# Shaping a minibinder for the ribonuclease P protein

Our target was the protein component of ribonuclease P from Brevibacillus.

Target sequence: MHRSHRLKKNEQFQEVFQRGSSAANKQFVLYTAKQEGPAAFRAGISVSKKIGNAVIRNRVKRLIREAVARLEKRIPQGLDLVIIARPGVEAMSLEAIEQSLLHVMKRAKVIKQAPVHNGRKG

Starting minibinder: PSLEELFEEMIQALKNDPEFRALLKKVSSGKASPDEQIEMMLLVADGFYKILSKVSDPKEIEKVLELQAKSSWVVKKVAKLLNQ

Co-folded model of the target and the binder:
Amino acid sequence: MHRSHRLKKNEQFQEVFQRGSSAANKQFVLYTAKQEGPAAFRAGISVSKKIGNAVIRNRVKRLIREAVARLEKRIPQGLDLVIIARPGVEAMSLEAIEQSLLHVMKRAKVIKQAPVHNGRKG
Amino acid sequence: PSLEELFEEMIQALKNDPEFRALLKKVSSGKASPDEQIEMMLLVADGFYKILSKVSDPKEIEKVLELQAKSSWVVKKVAKLLNQ
């Protein structure tokens, strides 16, 4: 996940929790809130302490950041997101994490259609 | 059990959970860390997933998911009950 798309402060996390809508699936809880002005989306990632030690949690955070980066073009602008990983995610591949994030984003109704580069297999 | 009964059970389980009560007190006073807010929200999410494990009707499942989207009200409702 590119640095320009990161929530940077605890206060921003708390604002999303207070104002935002939530959705969840087996692996994630997702909070979303609209930004006050038009800007690039921002995402914060948190990992439950029940998942494991700091090494394991940091690895999971890196995988989630990479999955968000792969989904970047499908995330609407003007949103702040907080992604909370639940126990069990530590055993998942990057591809499974990406699909689970997509699933929970659909539940939250915050997924944009993939950019259409239907270039006819050129 | 009806959806109303399942939600009432979830609310009572959260109200009676010492971990949830401790987290709620900190959140309500504005003193919770980000990690503490997250753990509280995970407990709420677990409550909704317990309800989903007991419901098979697609219309009821959709209602549970809609209420989960508004789950901040769950925290407020438990806080009110504990203030009584």
């Amino acid at each position: 996940m590119h640095r320009s798309h990161r929530l940077k402060k605890n206060e921003q996390f708390q604002e999303v929790f207070q104002r935002g809508s939530s959705a969840a699936n087996k692996q994630f809880v997702l909070y979303t809130a609209k930004q006050e002005g038009p800007a690039a989306f921002r995402a914060g990632i948190s990992v439950s302490k029940k998942i494991g030690n700091a090494v394991i949690r940091n690895r999971v955070k890196r995988l989630i950041r990479e999955a968000v980066a792969r989904l970047e073009k499908r995330i609407p602008q003007g949103l702040d997101l907080v992604i909370i990983a639940r126990p069990g995610v530590e055993a998942m591949s990057l591809e499974a994490i990406e699909q689970s994030l997509l699933h929970v984003m659909k539940r939250a109704k915050v997924i944009k259609q993939a950019p259409v580069h239907n270039g006819r297999k050129g | 059990p009806s959806l109303e009964e399942l939600f009432e059970e979830m609310i009572q389980a959260l109200k009676n959970d010492p971990e949830f009560r401790a987290l709620l007190k900190k959140v309500s006073s504005g003193k919770a860390s980000p990690d503490e807010q997250i753990e509280m929200m995970l407990l709420v999410a677990d409550g909704f997933y317990k309800i989903l494990s007991k419901v098979s009707d697609p219309k009821e499942i959709e209602k549970v998911l809609e209420l989960q989207a508004k789950s901040s009200w769950v925290v407020k409702k438990v806080a009110k009950l504990l203030n009584q």

Everything said here about structures and binding comes from computational prediction, with nothing measured.

## 1. Isoleucine 38 to leucine

We began in the binder's third helix, with isoleucine 38 to leucine. This candidate was a poorer predicted binder, so the starting design remained the current lead. The mutation only moved a branch along a hydrophobic side chain. Neither design could be placed reliably on the target, leaving us no contacts to explain the difference.

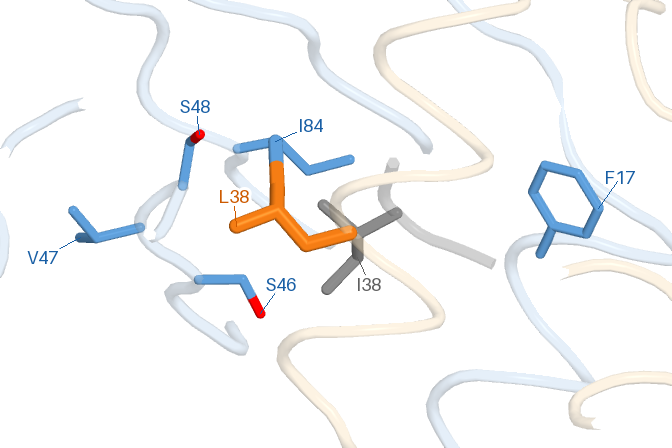
Isoleucine 38 (gray) to leucine (orange), with target residues in blue, including Phe17, Ser46 and Ile84. These views use one predicted model apiece and draw its polar contacts as dashes; some don't hold up in repeat predictions, and the text doesn't count them.

## 2. Leucine 65 to tyrosine

Over in the fourth helix, leucine 65 to tyrosine was predicted to boost binding. Where the pose had been uncertain, Tyr65 now lay against the target's Arg107 and hydrogen-bonded to it. Tyrosine offers arginine a flat ring and a hydroxyl group, both of which leucine lacks, and that pairing may have helped settle the binder. This candidate became the current lead.

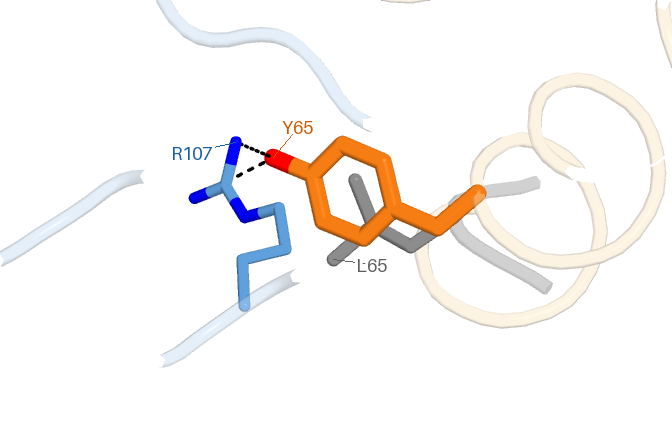
Leucine 65 to tyrosine, beside the target's Arg107.

## 3. Isoleucine 38 to glutamine

With Tyr65 in place, isoleucine 38 to glutamine was expected to reduce affinity. Ile38 had nestled against the target's Phe17, Ser46 and Ile84, whereas Gln38 leaned on Phe13 and hydrogen-bonded to Ser46. The binder shifted, gaining contacts with the target's Gln14 and Lys50 but losing hydrogen bonds to its backbone at Lys49 and Ser22. A long polar side chain probably suited this largely hydrophobic patch poorly.

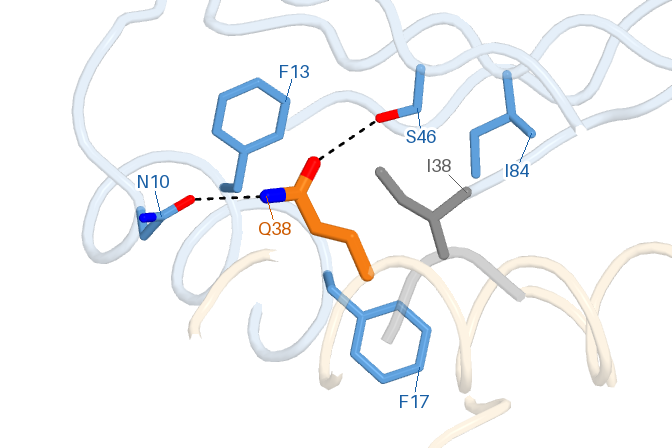
Isoleucine 38 to glutamine, among target residues including Phe13, Phe17, Ser46 and Ile84.

## 4. Alanine 69 to lysine

The next mutation was alanine 69 to lysine, in the fourth helix, and computed binding went down. Ala69 had shared a backbone-to-backbone hydrogen bond with Ser22, on a target strand. Lys69 rested against neighboring Ser21 instead. Losing that bond may have outweighed the new packing, which included the binder's Ala45 meeting the target's Val29.

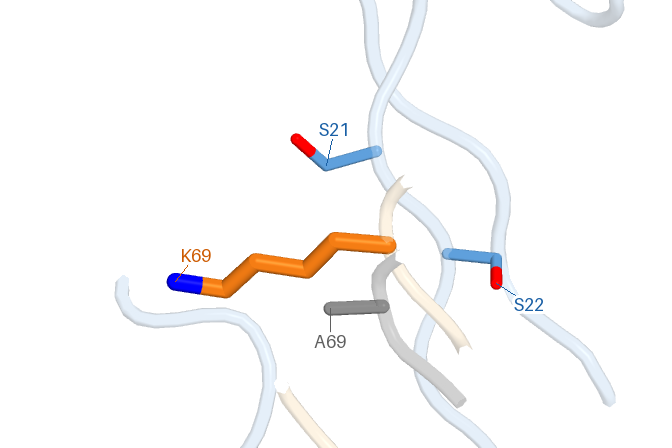
Alanine 69 to lysine, with the target's Ser21 and Ser22.

## 5. Tyrosine 65 to glutamate

What about tyrosine 65 to glutamate? It was predicted to impair binding, so tyrosine stayed. Glu65 formed a salt bridge with the target's Arg107, replacing the ring's packing and hydrogen bond, while the binder's Ala69 lost its backbone bond to the target's Ser22. In this setting, a complementary charge apparently could not cover those losses.

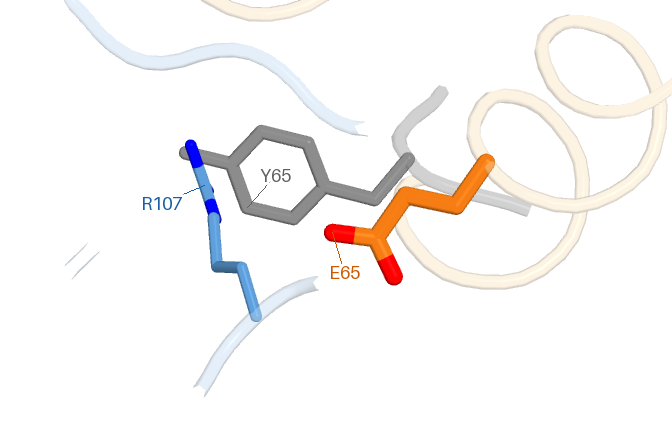
Tyrosine 65 to glutamate, next to the target's Arg107.

## 6. Tyrosine 49 to aspartate

Back on the third helix, tyrosine 49 to aspartate gave a far better predicted binder. Tyr49 had only grazed the target's Lys26 and Arg86. Asp49 made a salt bridge with Arg86, and the binder's Gln37 gained a hydrogen bond to the target's Gln14. A compact acid plausibly suited this basic loop better than a loosely engaged ring. The current lead now carried Asp49 and Tyr65.

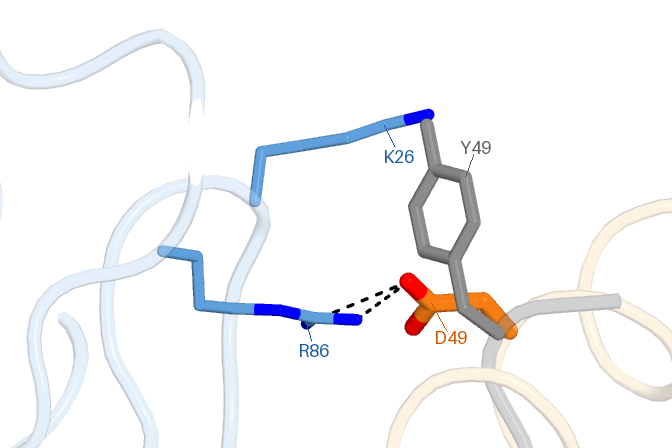
Tyrosine 49 to aspartate, with the target's Lys26 and Arg86.

## 7. Leucine 42 to histidine

Changing leucine 42 to histidine, in the same helix, was predicted to diminish binding sharply. Leu42 had sat against the target's Ser48 and Ile84. His42 kept those partners, added Ser46 and Val47, and hydrogen-bonded to Ser46. But the binder moved: despite new packing against the target's Phe13 and Phe17, it lost hydrogen bonds to Gln14, Arg107 and the Lys49 backbone. Accommodating the rigid ring may have pulled the wider interface out of alignment.

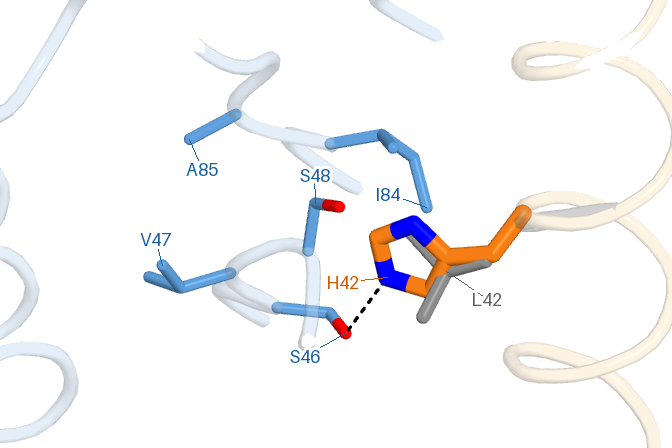
Leucine 42 to histidine, with the old binder laid onto the new pose near the target's Ser46, Val47, Ser48 and Ile84.

## 8. Isoleucine 38 to alanine

Then came isoleucine 38 to alanine, which was expected to enhance affinity. Of isoleucine's target partners, Phe17, Ser46 and Ile84, alanine kept only Ile84. Nearby, though, the binder's Ala32 backbone and Asp35 gained hydrogen bonds to the target's Asn10 and Ser46, respectively, and its Pro34 met the target's Phe13. Hydrogen bonds to the target's Gln14 and Lys49 were lost. The smaller side chain perhaps let the start of the helix settle closer. Ala38 joined the current lead.

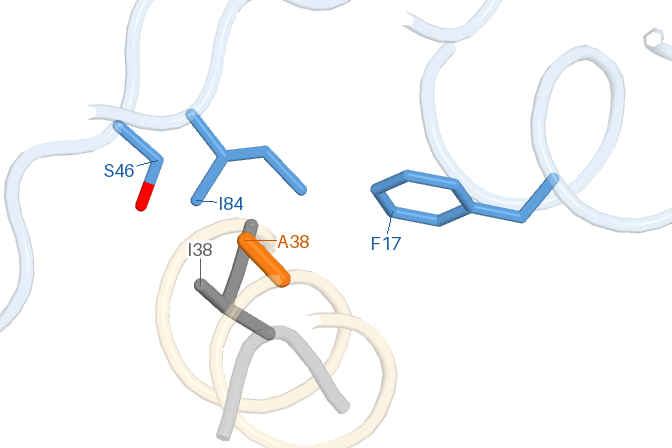
Isoleucine 38 to alanine, with the target's Phe17, Ser46 and Ile84.

## 9. Serine 72 to asparagine

In a binder loop, serine 72 to asparagine left computed binding about the same. Ser72 had scarcely reached the target's Phe17 and Gln18, while the longer Asn72 rested against Gln18. That extra contact seemed to add little, and the mutation was not kept.

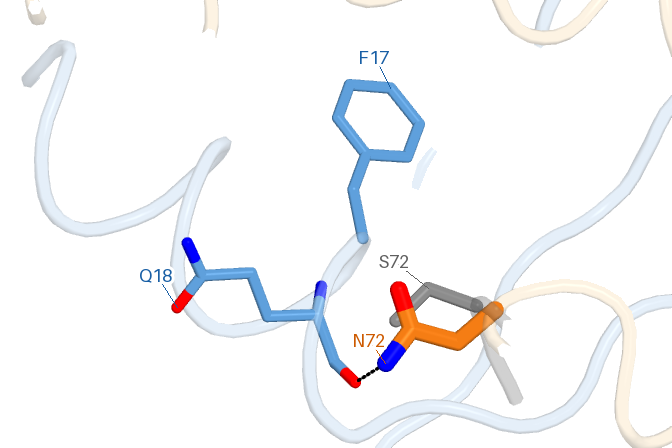
Serine 72 to asparagine, near the target's Phe17 and Gln18.

## 10. Methionine 41 to tyrosine

The candidate with methionine 41 to tyrosine, in the third helix, was a comparable predicted binder. Both side chains pressed against the target's Phe17 and Tyr31, suggesting that this aromatic surface accepted a ring as readily as a flexible hydrophobic chain. The current lead retained methionine.

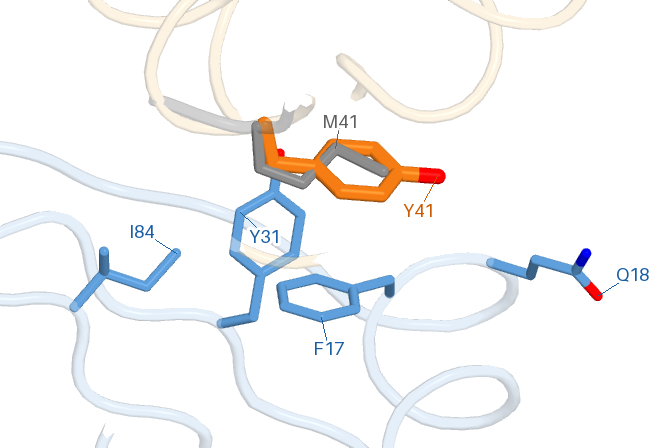
Methionine 41 to tyrosine, with the target's Phe17, Gln18, Tyr31 and Ile84.

## 11. Glutamine 68 to arginine

On the fourth helix, glutamine 68 to arginine was expected to leave affinity essentially unchanged. Gln68 had made a backbone hydrogen bond to the target's Ser22, whereas Arg68 brought a positive charge close to the target's Arg107. The binder's Tyr65 stopped packing there, while its Ala38 reached the target's Phe17. These contacts did not readily explain the lack of a penalty. Glutamine stayed.

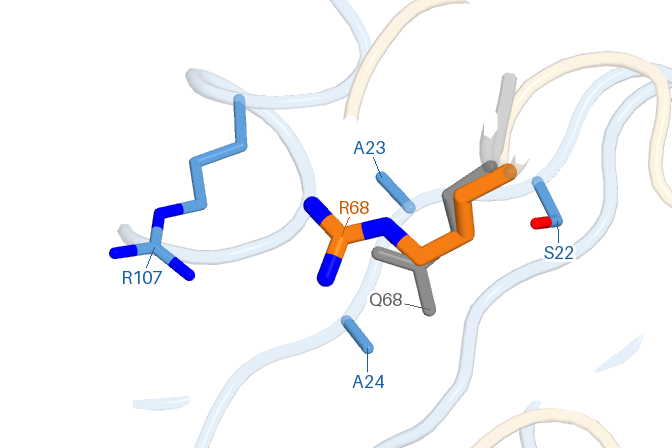
Glutamine 68 to arginine, with the target's Ser22, Ala23, Ala24 and Arg107.

## 12. Serine 2 to threonine

Near the binder's amino terminus, serine 2 to threonine made no appreciable difference to predicted binding. Neither residue had any lasting contact with the target, so the added methyl group presumably had nothing to act on. The current lead stood.

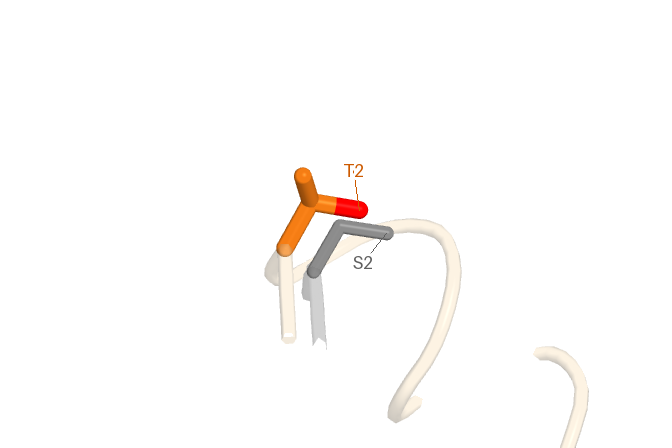
Serine 2 to threonine, with no target residue near enough to draw.

## 13. Tyrosine 65 to glutamate

We returned to tyrosine 65 to glutamate, now alongside Asp49 and Ala38, and computed binding held roughly steady. Tyrosine's packing and hydrogen bond with the target's Arg107 dwindled to a glancing touch, and the binder's Ala69 lost a backbone hydrogen bond, by now made with the target's Ser21. Recall that this same mutation had been unfavorable earlier. Perhaps the intervening changes had made the interface less dependent on Tyr65, which nevertheless remained.

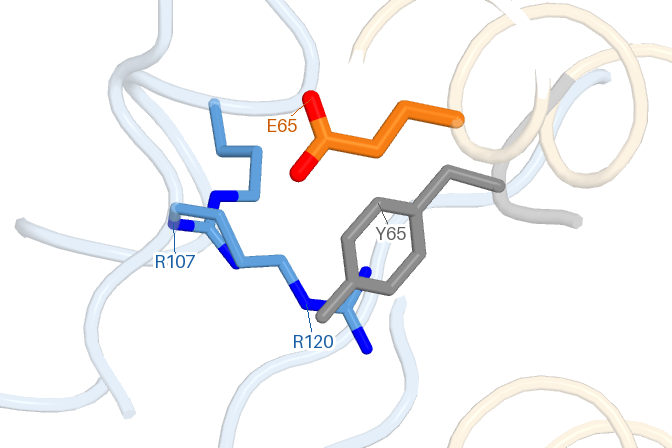
Tyrosine 65 to glutamate, with the target's Arg107 and Arg120.

## 14. Serine 33 to aspartate

Just ahead of the third helix, serine 33 to aspartate yielded a similar predicted binder. Both loop residues merely brushed the target's Asn10. The new charge found no salt-bridge partner, which may be why it mattered so little, and it was not carried forward.

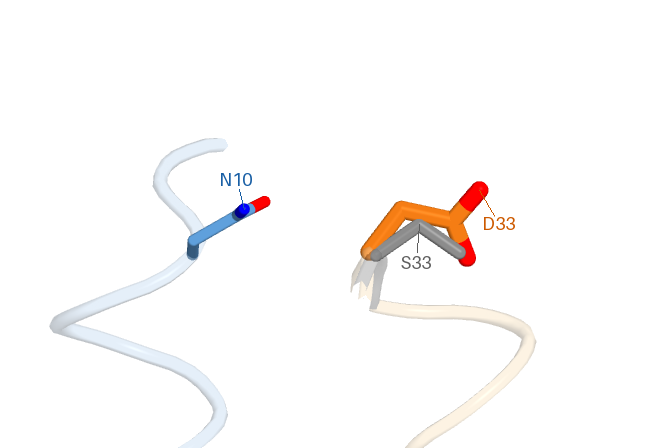
Serine 33 to aspartate, beside the target's Asn10.

## 15. Leucine 42 to arginine

And leucine 42 to arginine? Expected affinity hardly moved. In the current lead, Leu42 touched the target's Val29, Ser48 and Ile84. Arg42 lay along Ile84 and Arg86, close to the like charge of Lys50, while the binder's Ala38 gained contact with the target's Phe17. Arginine's flexible stem may have substituted for leucine as histidine's ring could not, although the two were tried in different backgrounds. Leucine was retained.

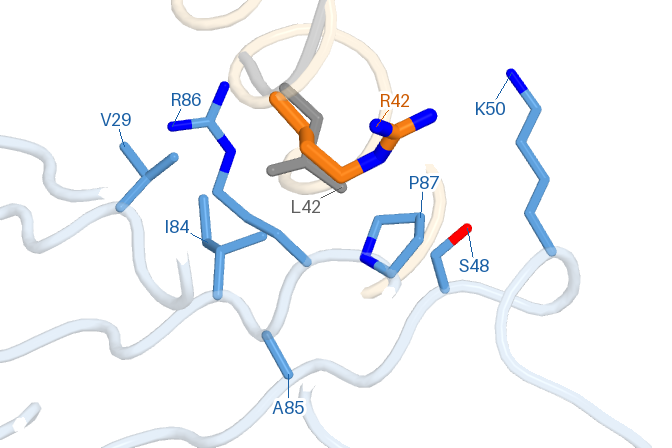
Leucine 42 to arginine, among target residues including Val29, Ser48, Lys50, Ile84 and Arg86.

## 16. Aspartate 46 to tryptophan

One helical turn along, aspartate 46 to tryptophan was predicted neither to improve nor to impair binding. A salt bridge with the target's Arg86 gave way to faint contact, and the binder's Ala45 parted from the target's Val29. Possibly the binder's Asp49 was enough to satisfy Arg86. The current lead kept both acids.

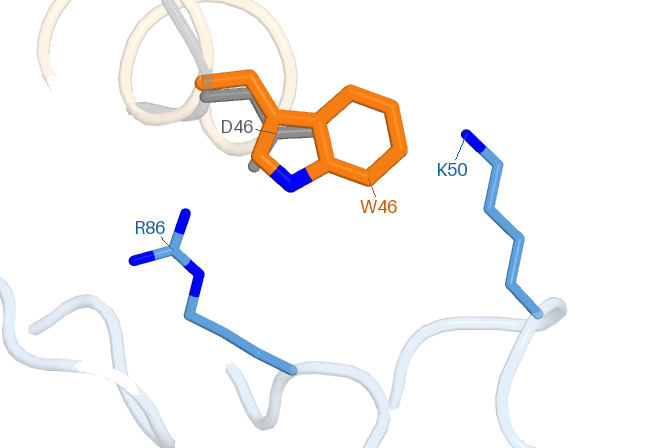
Aspartate 46 to tryptophan, with the target's Lys50 and Arg86.

## 17. Glutamate 39 to aspartate

With glutamate 39 to aspartate, also in the third helix, computed binding stayed about level. Glu39 had skimmed the target's Ser48, Lys49 and Lys50, and the shorter acid skimmed only Ser48. The binder also lost Gln37's hydrogen bond to the target's Asn10 backbone and Leu42's contact with the target's Ser48, apparently at little cost. Glutamate remained.

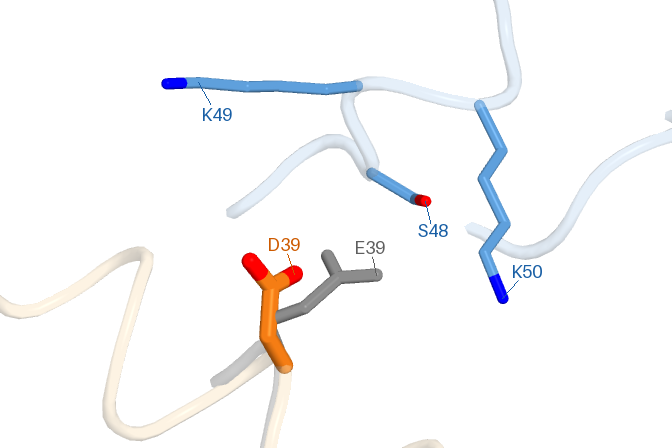
Glutamate 39 to aspartate, near the target's Ser48, Lys49 and Lys50.

## 18. Alanine 69 to threonine

In the fourth helix, alanine 69 to threonine was expected to have little effect on affinity and was not adopted. Ala69 had made a backbone hydrogen bond to the target's Ser21. Thr69 leaned on Ser21 and bonded backbone to backbone with Ser22. Unlike lysine earlier, it preserved a hydrogen bond to this strand, which may explain why it was tolerated.

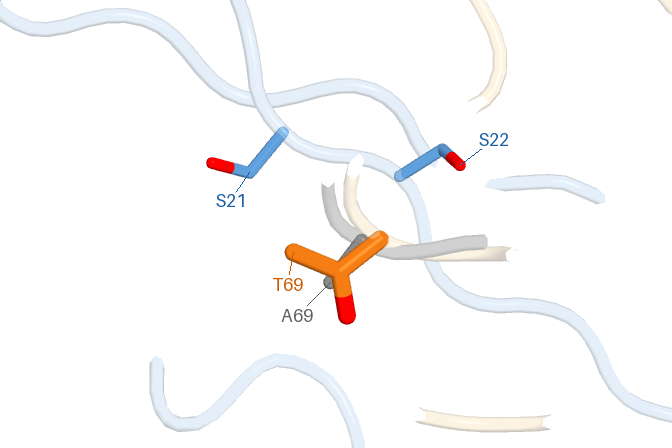
Alanine 69 to threonine, with the target's Ser21 and Ser22.

## What this target wants from a binder

The best design overall was candidate 8, combining leucine 65 to tyrosine, tyrosine 49 to aspartate and isoleucine 38 to alanine. It was a far better predicted binder than the start, with a confidently modelled interface.

Final sequence: PSLEELFEEMIQALKNDPEFRALLKKVSSGKASPDEQAEMMLLVADGFDKILSKVSDPKEIEKVYELQAKSSWVVKKVAKLLNQ

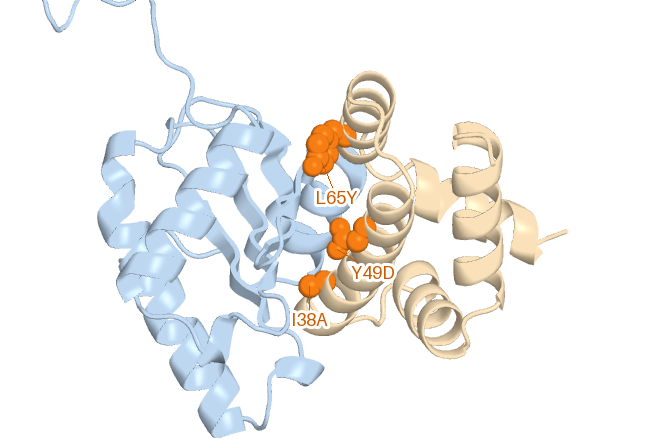
The whole final complex, with the target pale blue, the binder pale orange and side chains differing from the start as orange spheres.

So what did the predictions favor? At the center, they favored hydrophobic side chains on the binder's third helix, where Ala38, Met41, Leu42 and Ala45 covered the target's Phe17, Val29, Tyr31 and Ile84. Small was best at position 38, while 41 also accepted tyrosine and 42 arginine. Nearby, the binder's Ala32, Pro34, Asp35 and Gln37 added hydrogen bonds and packing around the target's Asn10, Phe13, Gln14 and Ser46.

Around that center, they favored acids facing basic target loops, above all Asp49 opposite the target's Arg86. The binder's Asp46 shared that partner but was replaceable, and its Glu19 paired with the target's Lys50. On the fourth helix, Tyr65 suited the target's Arg107, though it mattered less in the later background, and the backbone at 68 and 69 bonded to the target's Ser22 and Ser21.

In the backgrounds tried, the predictions argued against leucine or glutamine at binder position 38, histidine at 42, tyrosine at 49 and lysine at 69. They also cautioned against buying local contacts at the price of a shifted pose and broken hydrogen bonds elsewhere.